A minibinder for the nucleoside diphosphate kinase regulator

We start with an 86-residue helical minibinder that lays its first helix across the target, the nucleoside diphosphate kinase regulator, while its third helix touches a neighboring loop. All structures and binding effects here are computed, so experiments might tell a different story.

The target sequence: MERKPNITLSSLDLDRIESLLEKNNSQFPGRDALEAELDRADVLDPAEIPANVVTMNSTVRFTILEIAKTNTLTLVYPKDMDGSTDKVSIFAPVGIALLGLSVGDEFKMPSPTGQVTVRVDAIEFQPESAGELHR

The starting binder: SYKRIQAWIRLMNVRAMLAVAANEGVVSAEEAEEIFEELKRLFEEAKSVEELEEAEKELERVIREYYKRMKEKRKEAEEEEEEENQ

Co-folded model of the target and the binder:
């Protein structure tokens, strides 16, 4: 069984997510996993985040390997969810799994057809790279 | 089964939304779970493209309803804070 590398996380995203978790007492699936990832994350200033890392408000292209299908989603805070099919909340399992991964990283998730493997293919927009650090 | 995996991703996203809605008091935690389980059932029982589309419409209705409620409650809280700070 392979050990997961620490995720890479900007200090801004860490502060925002921790504040969100303190304000929200909800016991959503994956809350403990998210907190554990935050606790062990490699934290960098936003200006130092590599361009190939999934950050909050990044638009990520990924492939579900078992069916060879590509998706593109933007990882957003709950307040920015609006029903769009191209957004995923940081509180959703896919969002929790994507945060802090680099291009080429994989994760496994359950699905109606069994466990599937998702590979991060590209980051089509990253706020840190685009100079939009305050989003 | 691409459509079903996409639906699953959306279902889990809605489950996360309902947890936030329950935390903000716009729905009870028990009602939030009941809503999620009904949506899940609609997708699992869909046998045709038409039934899947109807399940997707219901999912969208739930998203719009509860995001609207949360936005209204957050706006009310912001207005109260502004009044207290003045």
């Amino acid at each position: 069984m392979e050990r997961k590398p620490n995720i890479t996380l900007s200090s801004l995203d860490l502060d925002r997510i921790e504040s969100l978790l303190e304000k929200n007492n909800s016991q959503f699936p994956g809350r403990d996993a998210l907190e554990a990832e935050l606790d062990r994350a490699d934290v960098l200033d936003p200006a130092e985040i590599p361009a190939n890392v999934v950050t909050m408000n990044s638009t990520v292209r990924f492939t579900i390997l078992e069916i060879a299908k590509t998706n593109t989603l933007t990882l957003v805070y709950p307040k920015d969810m609006d029903g769009s099919t191209d957004k995923v909340s940081i509180f959703a399992p896919v969002g929790i799994a994507l945060l802090g991964l680099s291009v080429g990283d994989e994760f496994k998730m359950p699905s109606p057809t069994g466990q599937v493997t998702v590979r991060v293919d590209a980051i089509e927009f990253q706020p840190e790279s685009a100079g939009e650090l305050h989003r | 089964s691409y459509k079903r995996i996409q639906a699953w991703i959306r279902l889990m996203n809605v489950r996360a939304m309902l947890a936030v809605a329950a935390n903000e008091g716009v729905v009870s935690a028990e009602e939030a779970e009941e809503i999620f389980e009904e949506l899940k059932r609609l997708f699992e029982e869909a046998k045709s493209v038409e039934e899947l589309e109807e399940a997707e419409k219901e999912l969208e209705r739930v998203i719009r309803e509860y995001y609207k409620r949360m936005k209204e409650k957050r706006k009310e809280a912001e207005e109260e804070e502004e009044e207290e700070n003045q």

At one end of the first helix, binder Tyr2 and Ile5 meet target Ile67. Next, binder Trp8 lies against the target's Pro110 to Pro112 stretch, and binder Ile9 and Met12 cover target Val94 and Pro93. Binder Asn13 hydrogen-bonds to the target backbone at Lys87 and Ser89, while binder Ala16 and Val20 share target Phe91. At the far end, binder Asn23 reaches the target loop around Ser26. Each mutant is compared with the incumbent, the best design so far.

We begin with I9L/R74E, which is predicted to leave binding about the same. Binder Leu9 touches target Val94 and Met109 just as isoleucine does, so this hydrophobic patch seems to accept either shape. Binder position 74 loses only a glancing contact with target Lys79. The starting design stays.

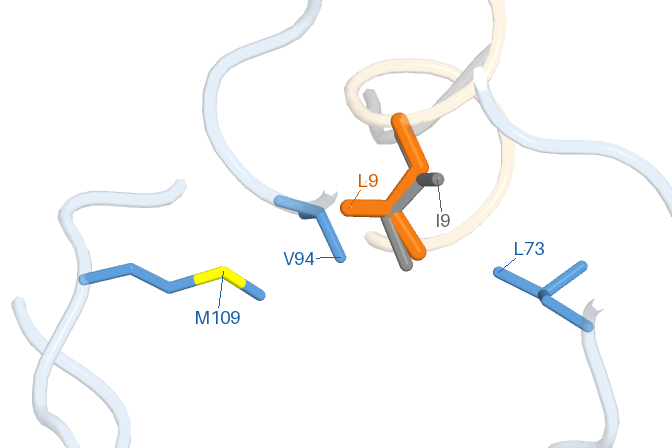
I9L beside target Leu73, Val94 and Met109, with the old side chain gray, the new one orange and target residues blue. In every panel, a dashed line is a polar contact in that particular model; the text counts only contacts that most of the models share.

W8Y/N13Q/I63W is expected to hurt severely. The binder can no longer be placed reliably, so there are no new contacts to read. A longer amide at binder position 13 might miss the target backbone, but the smaller ring at 8 or the added bulk at 63, beside target Gly83, could equally be responsible.

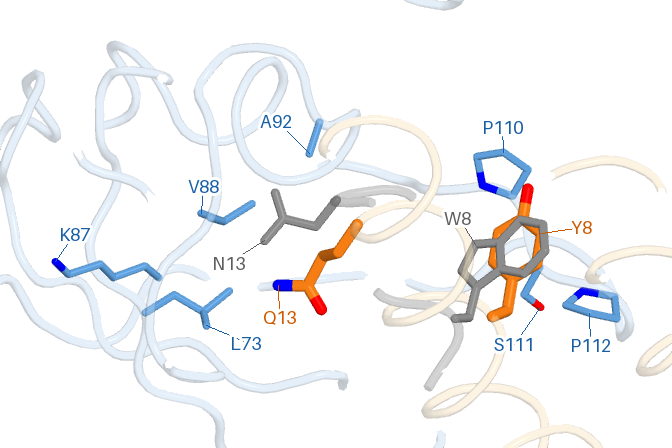
N13Q and W8Y near target Lys87, Val88, Pro110 and Pro112.

For R15K/R74H, the computed effect is neutral. Binder Lys15 keeps the positive charge and still rests on target Pro29, probably through its hydrocarbon stem. Binder His74 finds no lasting partner, and neither mutation is kept.

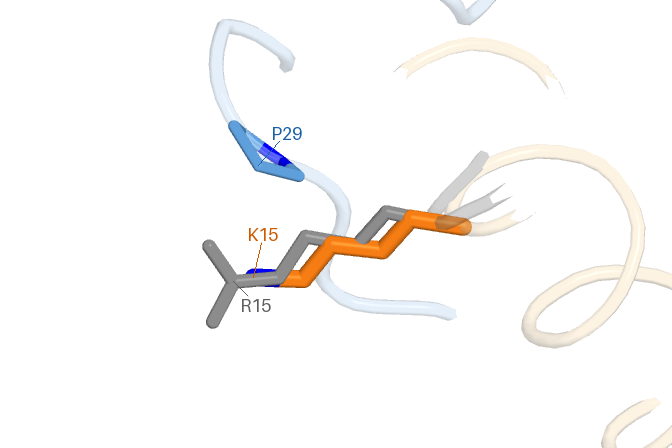
R15K beside target Pro29.

Y2W is expected to make little difference to affinity. The larger ring adds target Ile64 and Asn71 to its neighbors, but binder Ile5 loses touch with target Ile67. The gains and the loss may offset each other, and the incumbent stands.

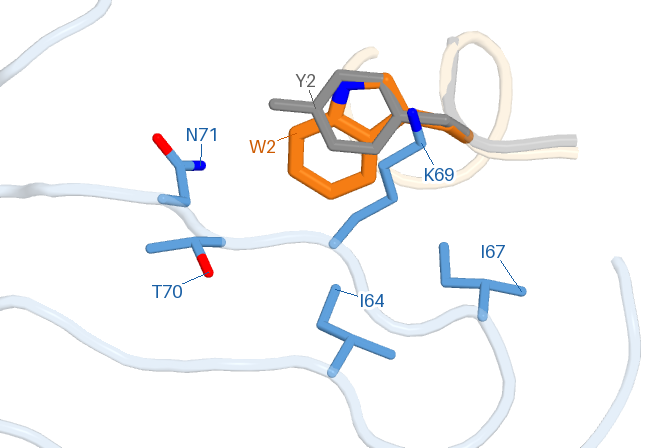
Y2W among target Ile64, Ile67, Lys69 and Asn71.

With M12Q, predicted binding is essentially unchanged. Glutamine lies on target Pro93 as methionine does, which suggests that a polar tip is tolerated here without adding anything. It is not carried forward.

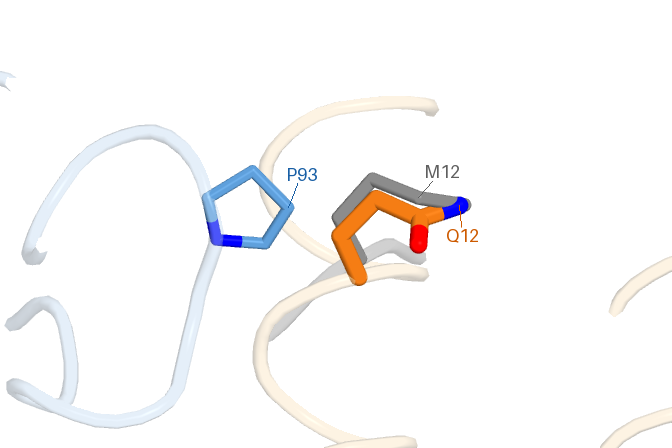
M12Q beside target Pro93.

Q6T/A16D/N23Q is computed to be strongly unfavorable, and no dependable bound arrangement emerges. Binder Ala16 normally sits against target Phe91 and Ala92, where burying a carboxylate would probably be costly. Lengthening binder Asn23 could also upset its hydrogen bonds, so the blame cannot be assigned to one mutation.

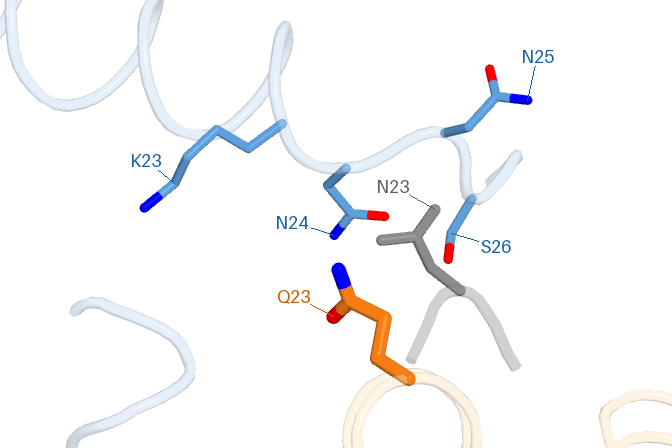
N23Q beside target Lys23, Asn24, Asn25 and Ser26.

M12L/V20T is predicted to strengthen binding and becomes the incumbent. Binder Leu12 still covers target Pro93, while binder Thr20 keeps target Pro78 and lets go of target Phe91. Leucine is less flexible than methionine, and a hydroxyl may suit the nearby polar loop. Still, the contacts offer no clear explanation, and the two mutations are not tested separately.

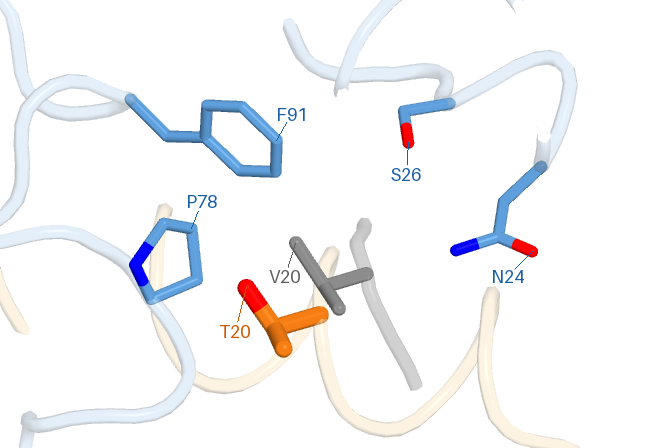
V20T among target Asn24, Ser26, Pro78 and Phe91.

On that background, Y2E/R15L/Y67R is expected to reduce affinity and is dropped. Binder Glu2 gains a salt bridge to target Lys69, and binder Leu15 stays on target Pro29. Binder Arg67 hydrogen-bonds to the backbone of target Asp82 but gives up tyrosine's contacts with target Met81 and Gly83. The new polar interactions apparently do not repay the combined cost.

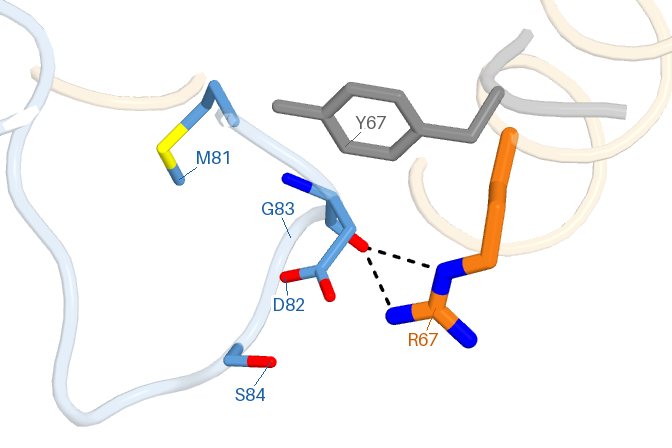
Y67R along the target loop from Met81 to Ser84.

Y2F is computed to be about neutral and is not adopted. Phenylalanine retains target Ile67 and also touches target Lys69, so the hydroxyl of binder Tyr2 appears dispensable.

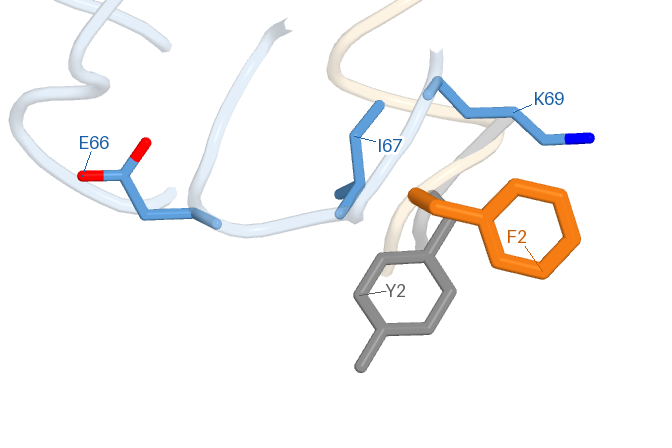
Y2F near target Glu66, Ile67 and Lys69.

I5Y/Q6I/R10M is predicted to weaken binding greatly. Binder Tyr5 gains a hydrogen bond to target Thr113 but leaves target Ile64. Binder position 6 shifts from target Lys69 to Asn71, and binder Met10 settles against target Thr85. Perhaps a polar ring fits the aliphatic patch poorly, though these contacts hardly explain so large a loss.

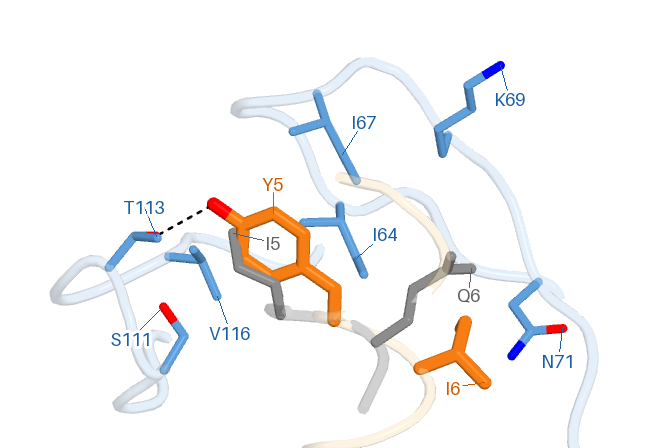
I5Y and Q6I among target Ile64, Ile67, Lys69, Asn71 and Thr113.

Q6E is expected to enhance affinity, and it joins the incumbent. Where glutamine simply leans on target Lys69, glutamate forms a salt bridge. The side chains are nearly the same size and this is the only mutation, so charge pairing is the likely reason. The predicted gain comes even though some contacts of binder Ile5 and Asn13 fall away.

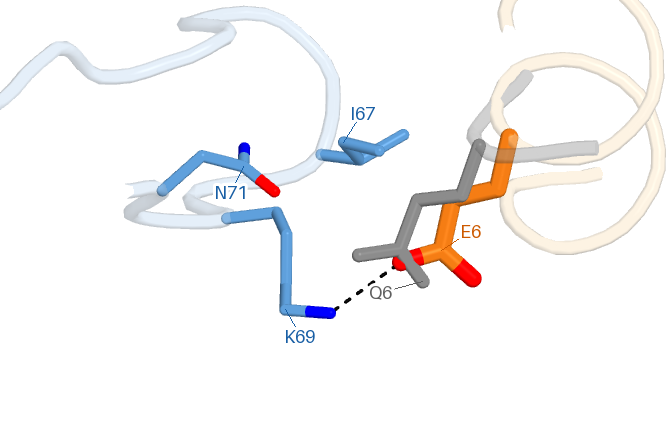
Q6E near target Ile67, Lys69 and Asn71.

Next comes L12Y/N13L/N23H, computed to be highly unfavorable. Its position on the target is too uncertain to interpret. Leucine cannot make the side-chain hydrogen bonds available to binder Asn13, histidine may not reproduce binder Asn23's bond to the backbone of target Gln27, and tyrosine may crowd target Pro93. Any of these could contribute.

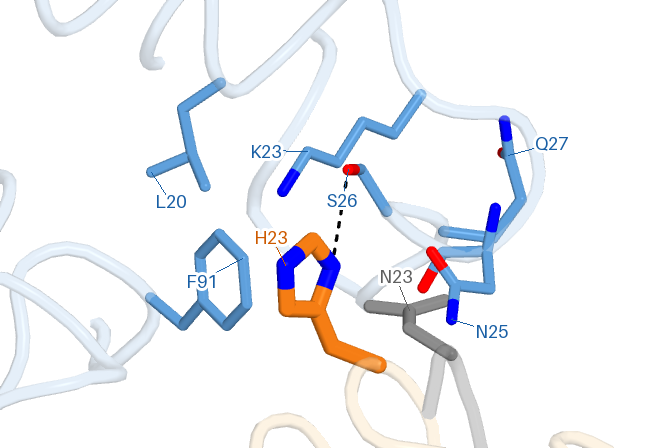
N23H near target Lys23, Asn25, Ser26 and Gln27.

R15G is predicted to weaken binding sharply. Glycine has no side chain to lay on target Pro29, and binder Asn23 also loses its bond to target Gln27. Since lysine is tolerated here, the cause is probably lost packing, glycine's tendency to loosen a helix, or both.

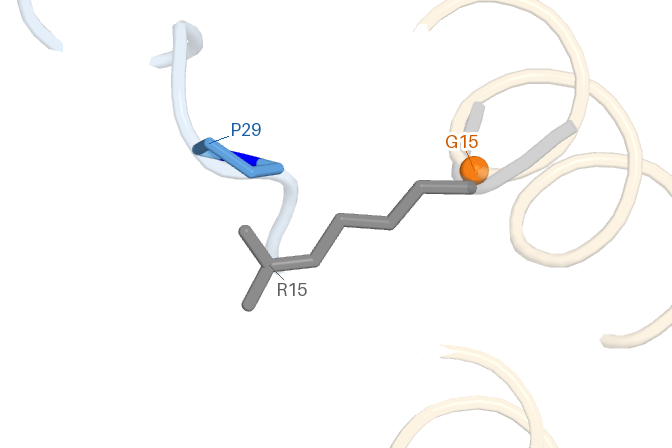
R15G beside target Pro29.

A16V/Y67K is expected to hurt a great deal, leaving no trustworthy model of the complex. Branched valine may be too bulky against target Phe91 and Ala92, while lysine removes the ring lying along target Met81 to Gly83. Both replacements of binder Ala16 so far fare badly, although each comes with other mutations.

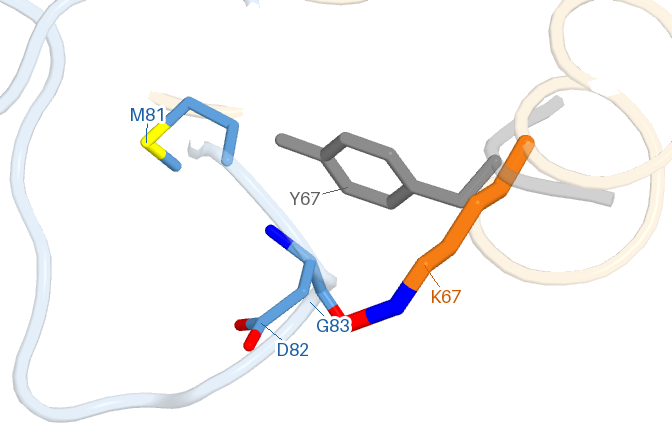
Y67K beside target Met81, Asp82 and Gly83.

A19L/R74E is computed to be unfavorable. Binder Leu19 still touches target Phe28, but binder Arg15 and Asn23 lose their hold on the same loop, as though the larger residue pushes it away. Binder Glu74 also lacks the hydrogen bond that arginine makes to the backbone of target Lys79 in the incumbent, which may matter too.

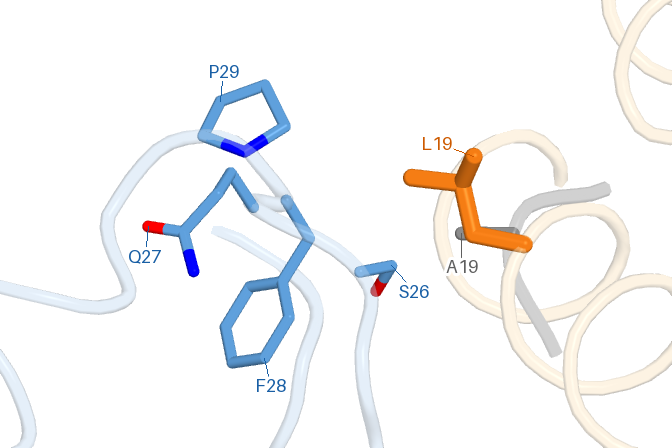
A19L along the target loop from Ser26 to Pro29.

I5H/L12F/T20M is expected to reduce affinity substantially. Binder His5 hydrogen-bonds to target Ser111 and Thr113, and binder Phe12 and Met20 keep their proline partners. Meanwhile, binder Glu6 loses its salt bridge and binder Tyr2 leaves target Ile67. One reading is that this end of the helix shifts and sacrifices more useful interactions than it gains.

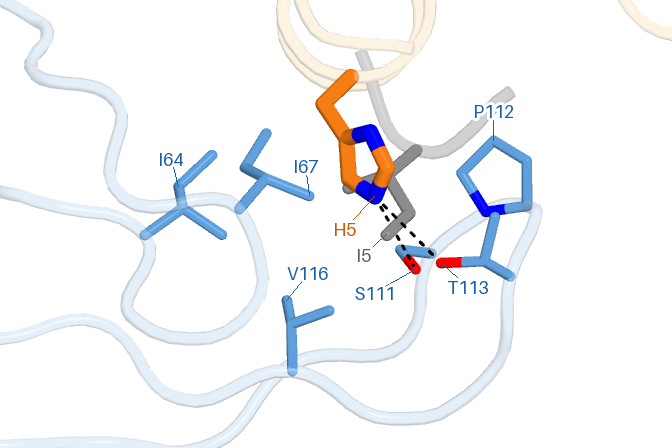
I5H among target Ile64, Ile67, Ser111 and Thr113.

Y2A/A19S/Y67Q is expected to help, and all three mutations are carried forward. Binder Ala2 still reaches target Ile67, binder Ser19 stays on target Phe28, and binder Gln67 touches only target Asp82. Elsewhere, binder Ile5 and Ile9 now meet target Ile64, and binder Glu6 nestles against its salt-bridge partner. Removing the ring at position 2 may let the helix seat more closely, but no mutant isolates that effect.

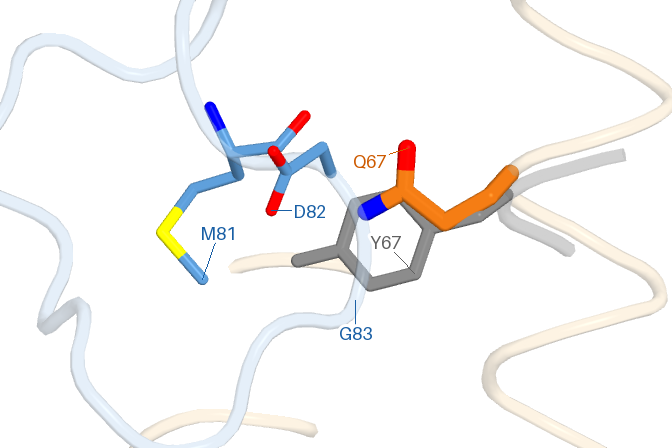
Y67Q beside target Met81, Asp82 and Gly83.

Against this incumbent, A2Y/E6Q/I63Y is predicted to weaken binding markedly. Binder Gln6 trades the salt bridge for a hydrogen bond to target Asn71, while binder Ile5 and Ile9 lose target Val116 and Ile64, respectively. Binder Tyr63 gains backbone hydrogen bonds at target Asp82 and Gly83. The result fits the idea that the charge pair and the seating of the first helix matter more than those additions.

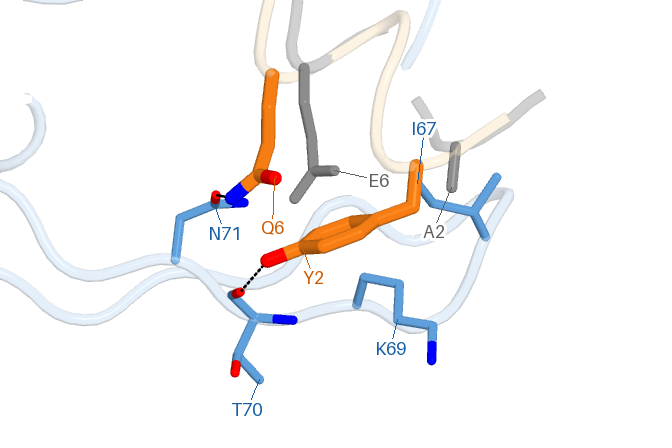
A2Y and E6Q near target Ile67, Lys69, Thr70 and Asn71.

E6M/S19D/N23D is computed to be very unfavorable. Methionine touches target Lys69 but cannot pair with its charge, and binder Ile5 and Ile9 again lose hydrophobic contacts. Binder Asp19 only grazes target Phe28, and binder Asp23 moves its backbone bonding from target Gln27 to Asn25 and Ser26. The missing salt bridge and the new charges beside that loop are both plausible causes.

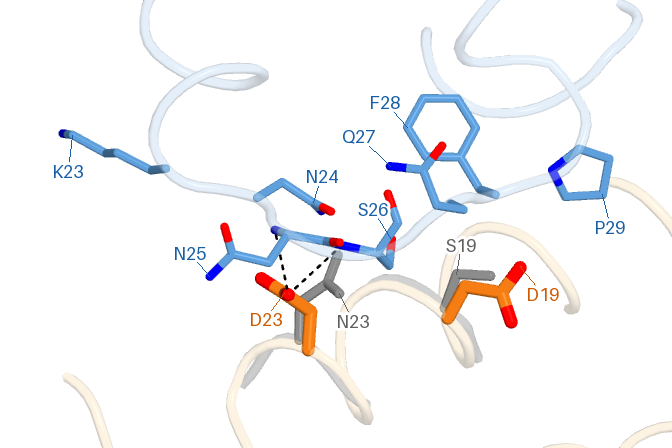
N23D and S19D along the target stretch from Lys23 to Pro29.

The best design overall therefore carries Y2A/Q6E/M12L/A19S/V20T/Y67Q. It is predicted to bind far better than the starting design, and its interface is modelled with confidence.

Its sequence: SAKRIEAWIRLLNVRAMLSTAANEGVVSAEEAEEIFEELKRLFEEAKSVEELEEAEKELERVIREYQKRMKEKRKEAEEEEEEENQ

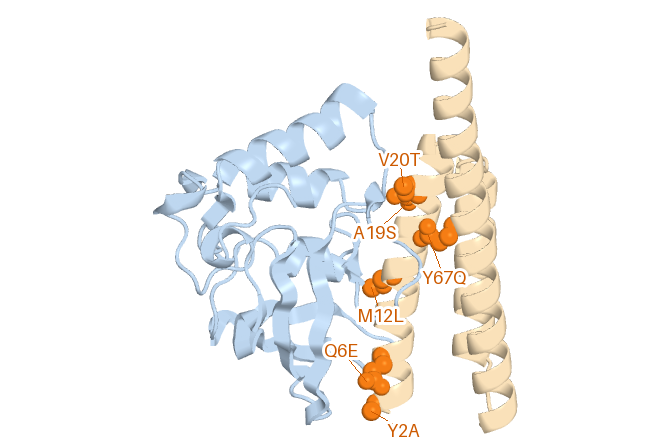
The final complex, with the target pale blue, the binder pale orange and side chains that differ from the start as orange spheres.

So what does this target want? The predictions favor an interface carried by the binder's first helix. The clearest preference is for glutamate at binder position 6, opposite target Lys69. Around it they favor aliphatic side chains at binder positions 5, 9 and 12, covering target Ile64, Ile67, Val116, Val94 and Pro93. Binder position 15 suits a long side chain, arginine or lysine, over target Pro29. The best design also retains its Trp8 against target Pro112, and its Asn13 and Asn23 for hydrogen bonds to the target backbone, although none of these is tested alone.

Elsewhere on the binder, the predictions favor modest size: alanine at 16, alanine or serine at 19, and threonine at 20. Position 2 needs no ring, and Ile63 and Gln67 suffice on the third helix. They argue against glycine at 15 and against losing the charge at 6. More tentatively, because the evidence comes from combined mutations, they disfavor rings at 5 and 63, extra bulk at 16 and 19, and aspartate at 16, 19 or 23.